Engineer: Start with the surface. The binder covers an exposed strand edge that is largely greasy, with charged helices on either side and the start of the target's chain close by. The target is a universal stress protein from Anaerolineales bacterium, and the binder is a 66-residue minibinder.

Target sequence: MFAHLLVPLDGSPFAEVALKAAVDLADKYQSRLLLVYVVNVPHAASAFADEAHDQLLDHIRHRVFADALAYLEAKEIGLRQQGYRVASKLIEGQDVADTILEIAREELVDTIVMCTHGRSGIGRWVFGSVAEKVLRGAEIPLLLLRPESEGDA
Starting binder: MKKKKKKNFLLVAFFMKKEGKRYFGFLEVPKDSTESWSEILLRLIKKISEKSFEDFEELLERFNLR

Predicted starting complex, target first:
Amino acid sequence: MFAHLLVPLDGSPFAEVALKAAVDLADKYQSRLLLVYVVNVPHAASAFADEAHDQLLDHIRHRVFADALAYLEAKEIGLRQQGYRVASKLIEGQDVADTILEIAREELVDTIVMCTHGRSGIGRWVFGSVAEKVLRGAEIPLLLLRPESEGDA
Amino acid sequence: MKKKKKKNFLLVAFFMKKEGKRYFGFLEVPKDSTESWSEILLRLIKKISEKSFEDFEELLERFNLR
Repeated sequence: MFAHLLVPLDGSPFAEVALKAAVDLADKYQSRLLLVYVVNVPHAASAFADEAHDQLLDHIRHRVFADALAYLEAKEIGLRQQGYRVASKLIEGQDVADTILEIAREELVDTIVMCTHGRSGIGRWVFGSVAEKVLRGAEIPLLLLRPESEGDA
Repeated sequence: MKKKKKKNFLLVAFFMKKEGKRYFGFLEVPKDSTESWSEILLRLIKKISEKSFEDFEELLERFNLR
């Protein structure tokens, strides 16, 4: 237990709390860390048949992937320089929770460490529904953190 | 309007499933706590027990997952 930790990341300060917890555990248990960033970019329906619209969506997708990759590589490099055993995966998936669970199974992860959305939850892709689906579907241990709500925004 | 000031704590749960049964525990960690995560986990492990469906639903409510 705690030999191979999966940490879902999305660039938010909420996911960073889970990462800090996983790093502290890795210090104690000499764990391997697997950082996972799942990108969910809406798929354009072909009903619009507009080349300019398609090119805009493709540009957005490229930018989202590039930003996510840069973020993930920076985390991986930084942790490796501090002596941690770390790997990362950037992957596109329409169901973030199912993708996390699939990766955990495929990579033989023994624990998932993740954060949920706070009470005043804003944003659309890391919030309670992903954490709930992971919690309901996980066949391995899950360490779940809920930070205090940031206010009434 | 009412200020939405809450306790300064982090809610932490450890969940596992074994032989079709649900096991979990949870605790509140003050944000000014000096405990390491390994210390928090040790306290949390001592609270892990088999839980009913109703206790699981309460966990979902406390974590704002429903």

What holds the starting design in place?

Analyst: All of this is modelled: the structures and the binding outcomes are predictions, and nothing here has been measured. In the model, binder strand 1 pairs with the target strand running from Leu142 to Arg146. Binder Phe14 and Phe15 lie along it, while Trp37 and Leu41 on helix 1 reach target Ala21, Asp24, Leu25 and Phe2. On helix 2, binder Phe63 covers Thr116, Leu144, Leu145 and Arg146, and Glu57 forms a salt bridge with Arg136. This design is the first incumbent.

Engineer: Trial 1 combines four changes: Lys4→Ala in the leading loop, Ser38→Tyr on helix 1, Phe63→Arg on helix 2 and Leu65→Met in the closing loop. How does it fare?

Analyst: It is predicted to bind worse, so the incumbent stays. Phe63 and Leu65 had both covered Thr116, but Arg63 and Met65 hold no lasting contact, and the whole pose moves. Tyr38 does add Tyr29 to its contact with Lys28. Swapping a greasy ring for a charge at 63 may contribute, though the four changes can't be separated.

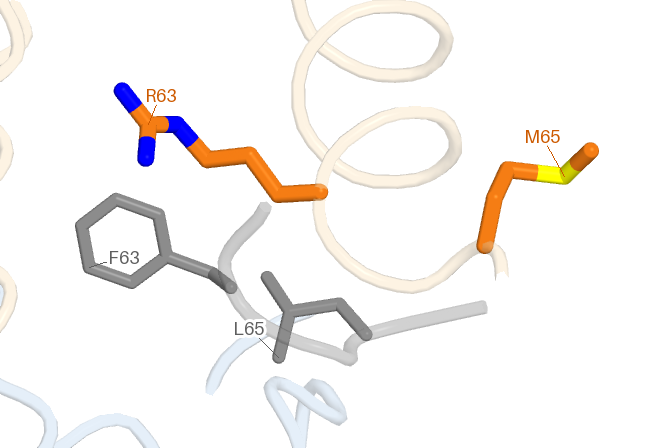
Close-up of Phe63→Arg and Leu65→Met, with the old binder laid onto the new pose; no target residue is close enough to be drawn. Dashes in these pictures mark polar contacts in a single prediction; the text counts only contacts that most of the models share.

Engineer: Trial 2 is a single change at the start of strand 1, Phe9→Tyr. Does the added hydroxyl matter?

Analyst: Predicted affinity is essentially unchanged, and the incumbent is kept. Phe9 only grazes target Glu148, and Tyr9 does the same. The position probably sits too far out on the margin for one hydroxyl to count.

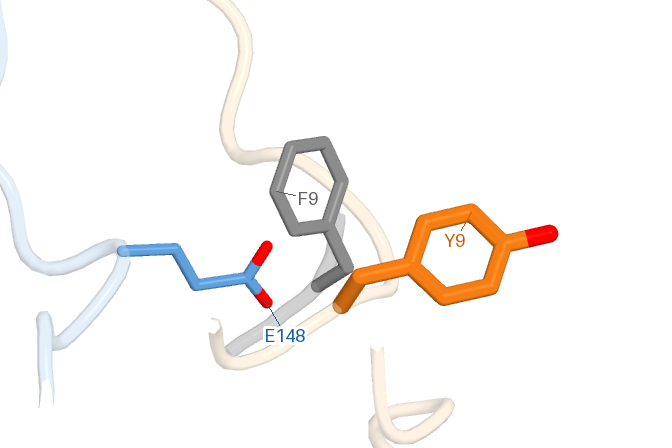
Close-up of Phe9→Tyr, with target Glu148 drawn.

Engineer: Trial 3 makes four changes: Ala13→Tyr on strand 1, Ser38→Asp and Leu41→Tyr on helix 1, and Glu57→Trp on helix 2.

Analyst: This one is expected to be a far weaker binder, and it is dropped. The model can't settle on a reliable placement, so there are no new contacts to interpret. Before the changes, Ala13 paired with Leu144 backbone to backbone, Ser38 touched Lys28, Leu41 covered Phe2 and Leu25, and Glu57 bridged to Arg136. Which loss matters most can't be told.

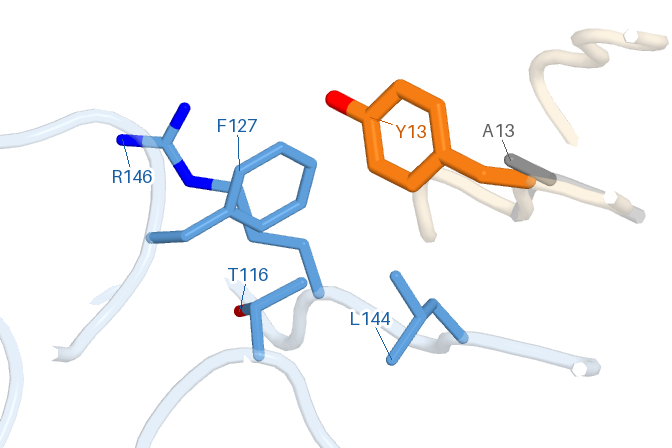
Close-up of Ala13→Tyr, with target Thr116, Phe127, Leu144 and Arg146 drawn.

Engineer: Trial 4 returns to helix 2 with Phe63→Met alone.

Analyst: No real difference is predicted, so the incumbent remains. Met63 covers the same four target residues as Phe63, and its backbone gains a hydrogen bond to Thr116. Elsewhere, binder Phe14 loses Met1. Both side chains are large and greasy, which may be what this spot asks for.

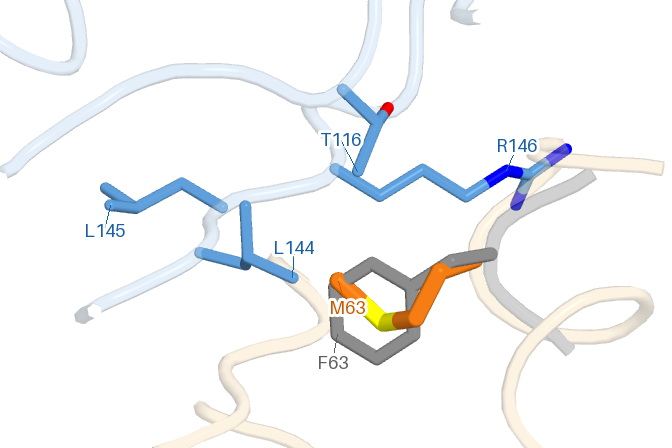
Close-up of Phe63→Met, with target Thr116, Leu144, Leu145 and Arg146 drawn.

Engineer: Trial 5 has four changes: Asn8→Asp in the leading loop, Phe14→Leu on strand 1, Leu41→Ala on helix 1 and Asn64→Gly near the end of the chain.

Analyst: Predicted affinity increases, and all four changes carry forward into a new incumbent. Oddly, the direct contacts shrink: Leu14 keeps only Leu143 of Phe14's five partners, and Ala41 keeps Phe2 but gives up Leu25. In return, binder Val12 reaches Leu143 and Arg66 forms a salt bridge with Glu132. Smaller side chains may let the neighbours settle closer, but the contacts don't prove it, and no single change can take the credit.

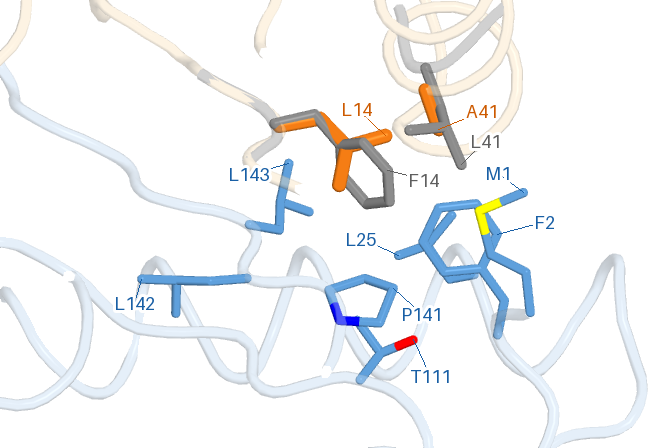
Close-up of Phe14→Leu and Leu41→Ala, with target Met1, Phe2, Leu25, Thr111, Pro141, Leu142 and Leu143 drawn.

Engineer: Trial 6 puts proline on helix 2: Phe63→Pro.

Analyst: It is expected to be a weaker binder, and the incumbent holds. Phe63 had covered Thr116, Leu144, Leu145 and Arg146, with a backbone hydrogen bond to Arg146. Pro63 merely brushes Gly123 and Arg124, and binder Leu65 loses Thr116 and Gly128. Proline's small ring probably can't fill the space that Phe or Met fills.

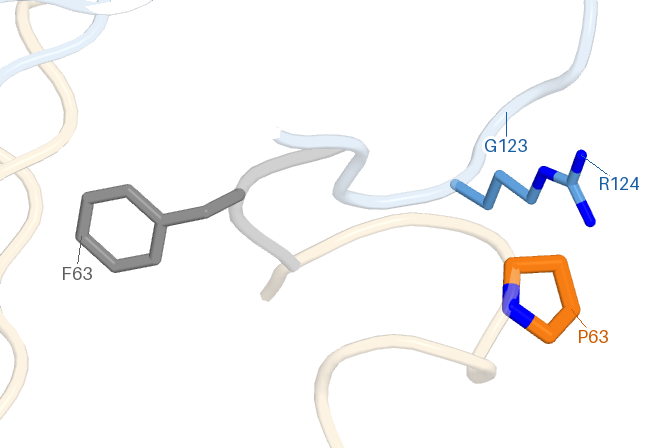
Close-up of Phe63→Pro, with the old binder laid onto the new pose and target Gly123 and Arg124 drawn.

Engineer: Trial 7 trims several side chains: Lys6→Arg in the leading loop, Leu14→Ala and Phe15→Leu on strand 1, and Phe56→Val on helix 2.

Analyst: A large drop in affinity is predicted, and none of it is kept. No dependable pose emerges. In the incumbent, Leu14 rests on Leu143, Phe15 on Leu135 and Leu142, and Phe56 on Leu135, while Lys6 has no lasting contact. Losing greasy bulk at three places together is a likely cause, but the trial doesn't separate them.

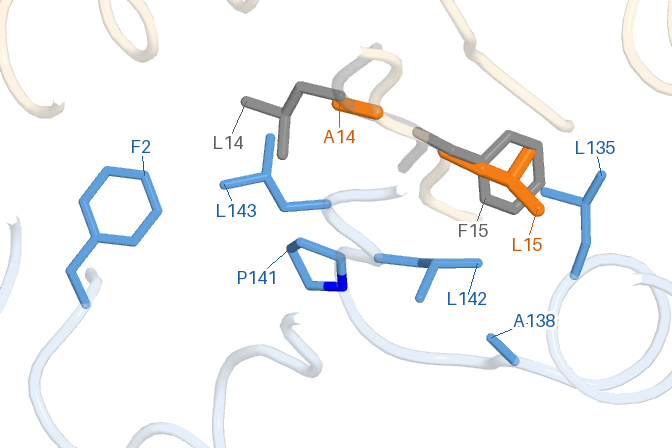
Close-up of Phe15→Leu and Leu14→Ala, with target Phe2, Leu135, Ala138, Pro141, Leu142 and Leu143 drawn.

Engineer: Trial 8 is one change on helix 1, Trp37→Tyr.

Analyst: The variant is predicted to bind better and becomes the incumbent. Tyr37 still covers Ala21, Asp24 and Leu145, adds Lys20, and gains a hydrogen bond from its backbone to Asp24. It leaves Leu25, which binder Ser38 picks up, and Ile45 now reaches Phe2. A smaller aromatic ring with a polar hydroxyl plausibly suits this mix of charged and greasy residues.

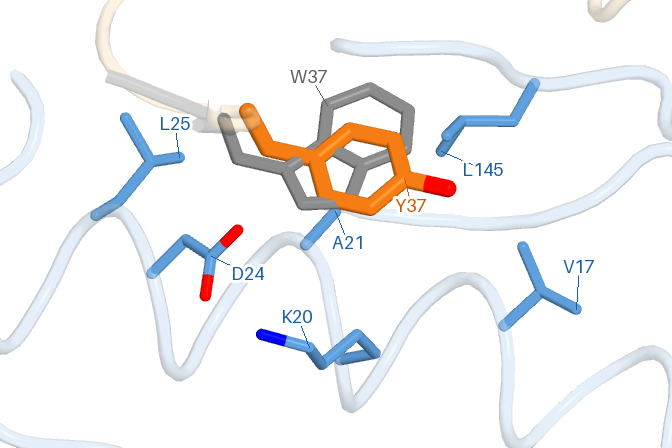
Close-up of Trp37→Tyr, with target Val17, Lys20, Ala21, Asp24, Leu25 and Leu145 drawn.

Engineer: Trial 9 tests the middle of strand 1 with Phe15→Met.

Analyst: Predicted affinity decreases, so the incumbent stands. Met15 keeps Leu135 and the backbone pairing with Leu142, and swaps Leu144 for Ala138 and Leu142. The costs appear nearby: binder Lys17 loses its hydrogen bond to the backbone of Arg136, and Arg66 loses its salt bridge with Glu132. Those lost polar contacts may explain the result better than the greasy ones do.

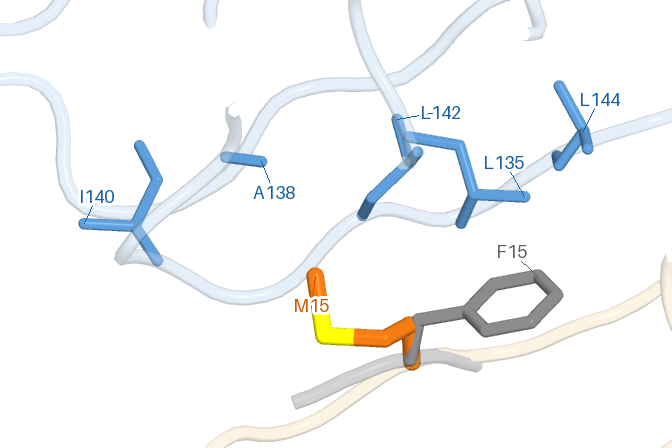
Close-up of Phe15→Met, with target Leu135, Ala138, Ile140, Leu142 and Leu144 drawn.

Engineer: Trial 10 places an acid opposite a target arginine: Leu11→Glu on strand 1.

Analyst: It comes out as a weaker binder in the predictions and is not adopted. Glu11 does form a salt bridge with Arg146 and keeps the backbone pairing there. However, the Lys17 hydrogen bond to Arg136 and the Arg66 bridge to Glu132 both disappear. One new charge pair apparently doesn't repay those losses.

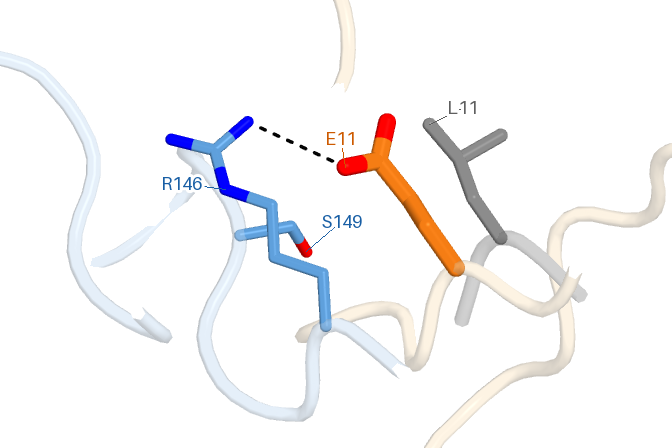
Close-up of Leu11→Glu, with target Arg146 and Ser149 drawn.

Engineer: Trial 11 changes the leading loop, Asp8→His.

Analyst: The predicted binding is about level, and the incumbent keeps Asp8. Asp8 hardly meets Glu148, whereas His8 rests against Glu150. That gain is at the edge of the interface, which may be why it adds so little.

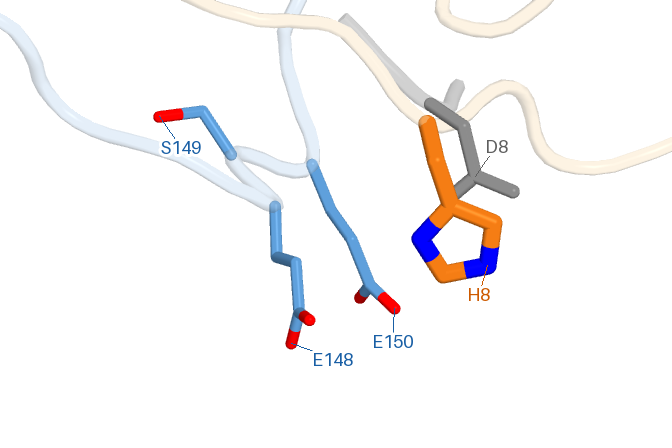
Close-up of Asp8→His, with target Glu148, Ser149 and Glu150 drawn.

Engineer: Trial 12 adds bulk on helix 1: Ala41→Ile.

Analyst: This change is predicted to bind worse, and Ala41 stays. Ile41 touches more of the target, adding Leu25 and Leu143 to Phe2. But binder Val12 loses Leu143, Ser38 loses Leu25, and Lys17 loses its hydrogen bond to Arg136. The larger side chain seems to take over its neighbours' contacts instead of adding to them.

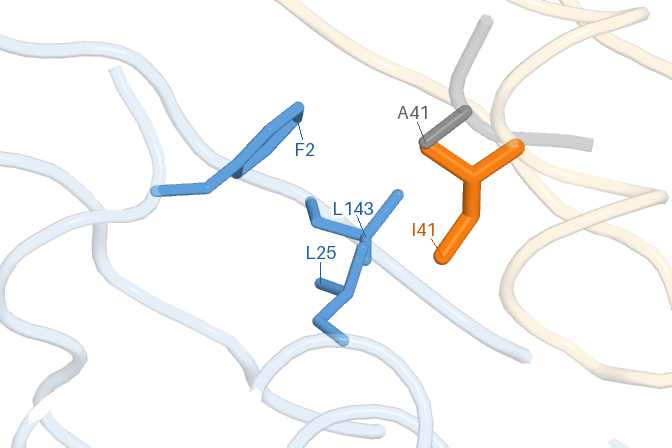
Close-up of Ala41→Ile, with target Phe2, Leu25 and Leu143 drawn.

Engineer: Trial 13 addresses that lysine directly, with Lys17→Ser at the end of strand 1.

Analyst: A weaker binder is expected, and the incumbent is unchanged. Lys17's side chain hydrogen-bonds to the backbone of Arg136; Ser17 just skims Ala138. Binder Arg22 steps in with hydrogen bonds to the backbones of Leu135 and Arg136, yet that doesn't make up the difference. Serine is probably too short to do lysine's job.

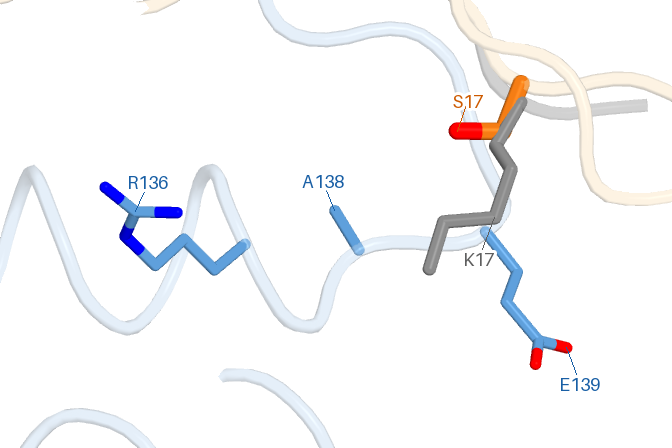
Close-up of Lys17→Ser, with target Arg136, Ala138 and Glu139 drawn.

Engineer: Trial 14 swaps one greasy side chain for another on strand 1, Met16→Phe.

Analyst: The predictions show no meaningful shift, and Met16 is retained. Phe16 still rests on Pro141 but lets go of Met1. Since both side chains are large and greasy, the position may accept either.

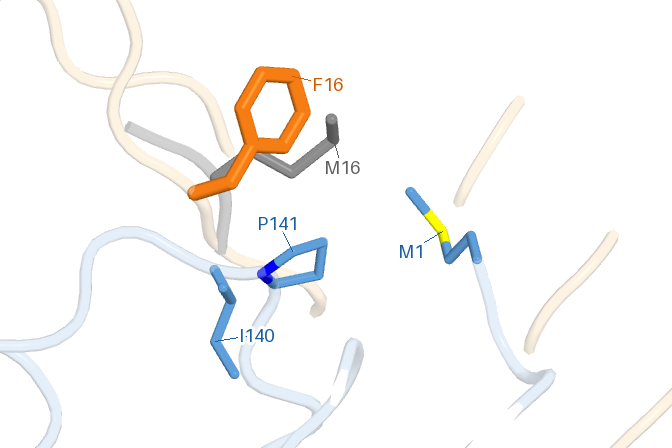
Close-up of Met16→Phe, with target Met1, Ile140 and Pro141 drawn.

Engineer: Trial 15 goes back to position 15 with a branched side chain, Phe15→Ile.

Analyst: Predicted affinity holds steady, so Phe15 stays. Ile15 keeps Leu135, Leu144 and the backbone pairing with Leu142. Unlike Met15, it comes with no recorded loss at Lys17 or Arg66, which may be why it holds up.

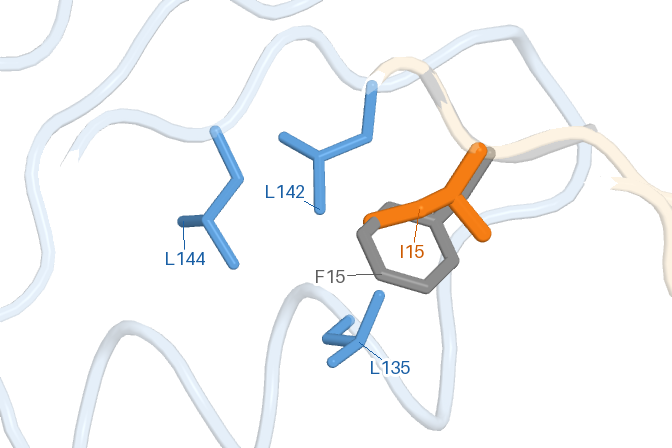
Close-up of Phe15→Ile, with target Leu135, Leu142 and Leu144 drawn.

Engineer: Trial 16 tries a polar side chain on strand 1, Leu14→Gln.

Analyst: It is predicted to bind far worse, and the change is rejected. Leu14 rests on Leu143, while Gln14 only grazes Phe2, Pro141, Leu142 and Leu143, and Met16 loses Met1. A polar amide is likely a poor match for such greasy surroundings.

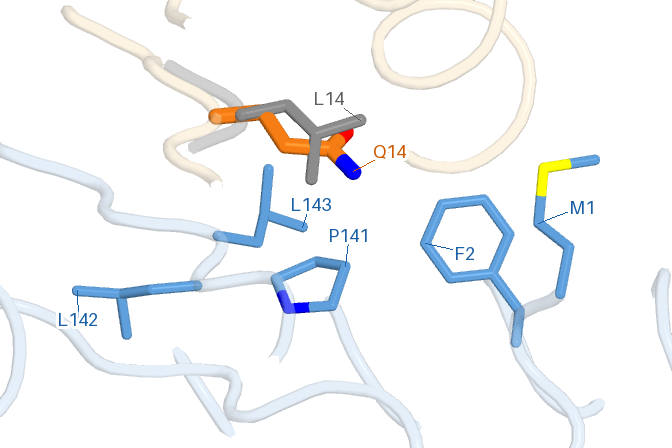
Close-up of Leu14→Gln, with target Met1, Phe2, Pro141, Leu142 and Leu143 drawn.

Engineer: That was the last trial. Which design finishes on top?

Analyst: The incumbent from trial 8, which is the start plus Asn8→Asp, Phe14→Leu, Trp37→Tyr, Leu41→Ala and Asn64→Gly. It is predicted to bind far better than the starting design.

Final binder: MKKKKKKDFLLVALFMKKEGKRYFGFLEVPKDSTESYSEIALRLIKKISEKSFEDFEELLERFGLR

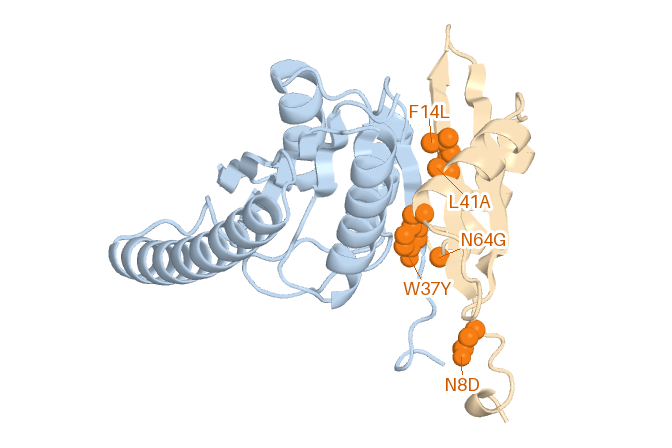
The whole final complex, target pale blue and binder pale orange, with the side chains that differ from the start as orange spheres.

Engineer: So what does this target want from a binder?

Analyst: The predictions favor a greasy strand laid along Leu142 to Arg146. Position 14 wants leucine, and glutamine there is costly. Position 15 accepts Phe or Ile but not Met, and position 11 prefers Leu to Glu, even beside Arg146. Position 17 needs lysine's reach to the backbone of Arg136.

On helix 1, Tyr37 is favored over Trp beside Lys20 and Asp24. Position 41 should stay small: Ile is worse than Ala there, though the original Leu41→Ala was only tested among other changes. On helix 2, position 63 needs a large greasy side chain, Phe or Met, and not proline; arginine looks doubtful, but it too was tested only in company. Positions 8, 9 and 16 tolerated the single swaps tried.

Above all, avoid judging a change by its own contacts alone. Several weaker variants kept or gained contacts at the changed position while their neighbours lost theirs.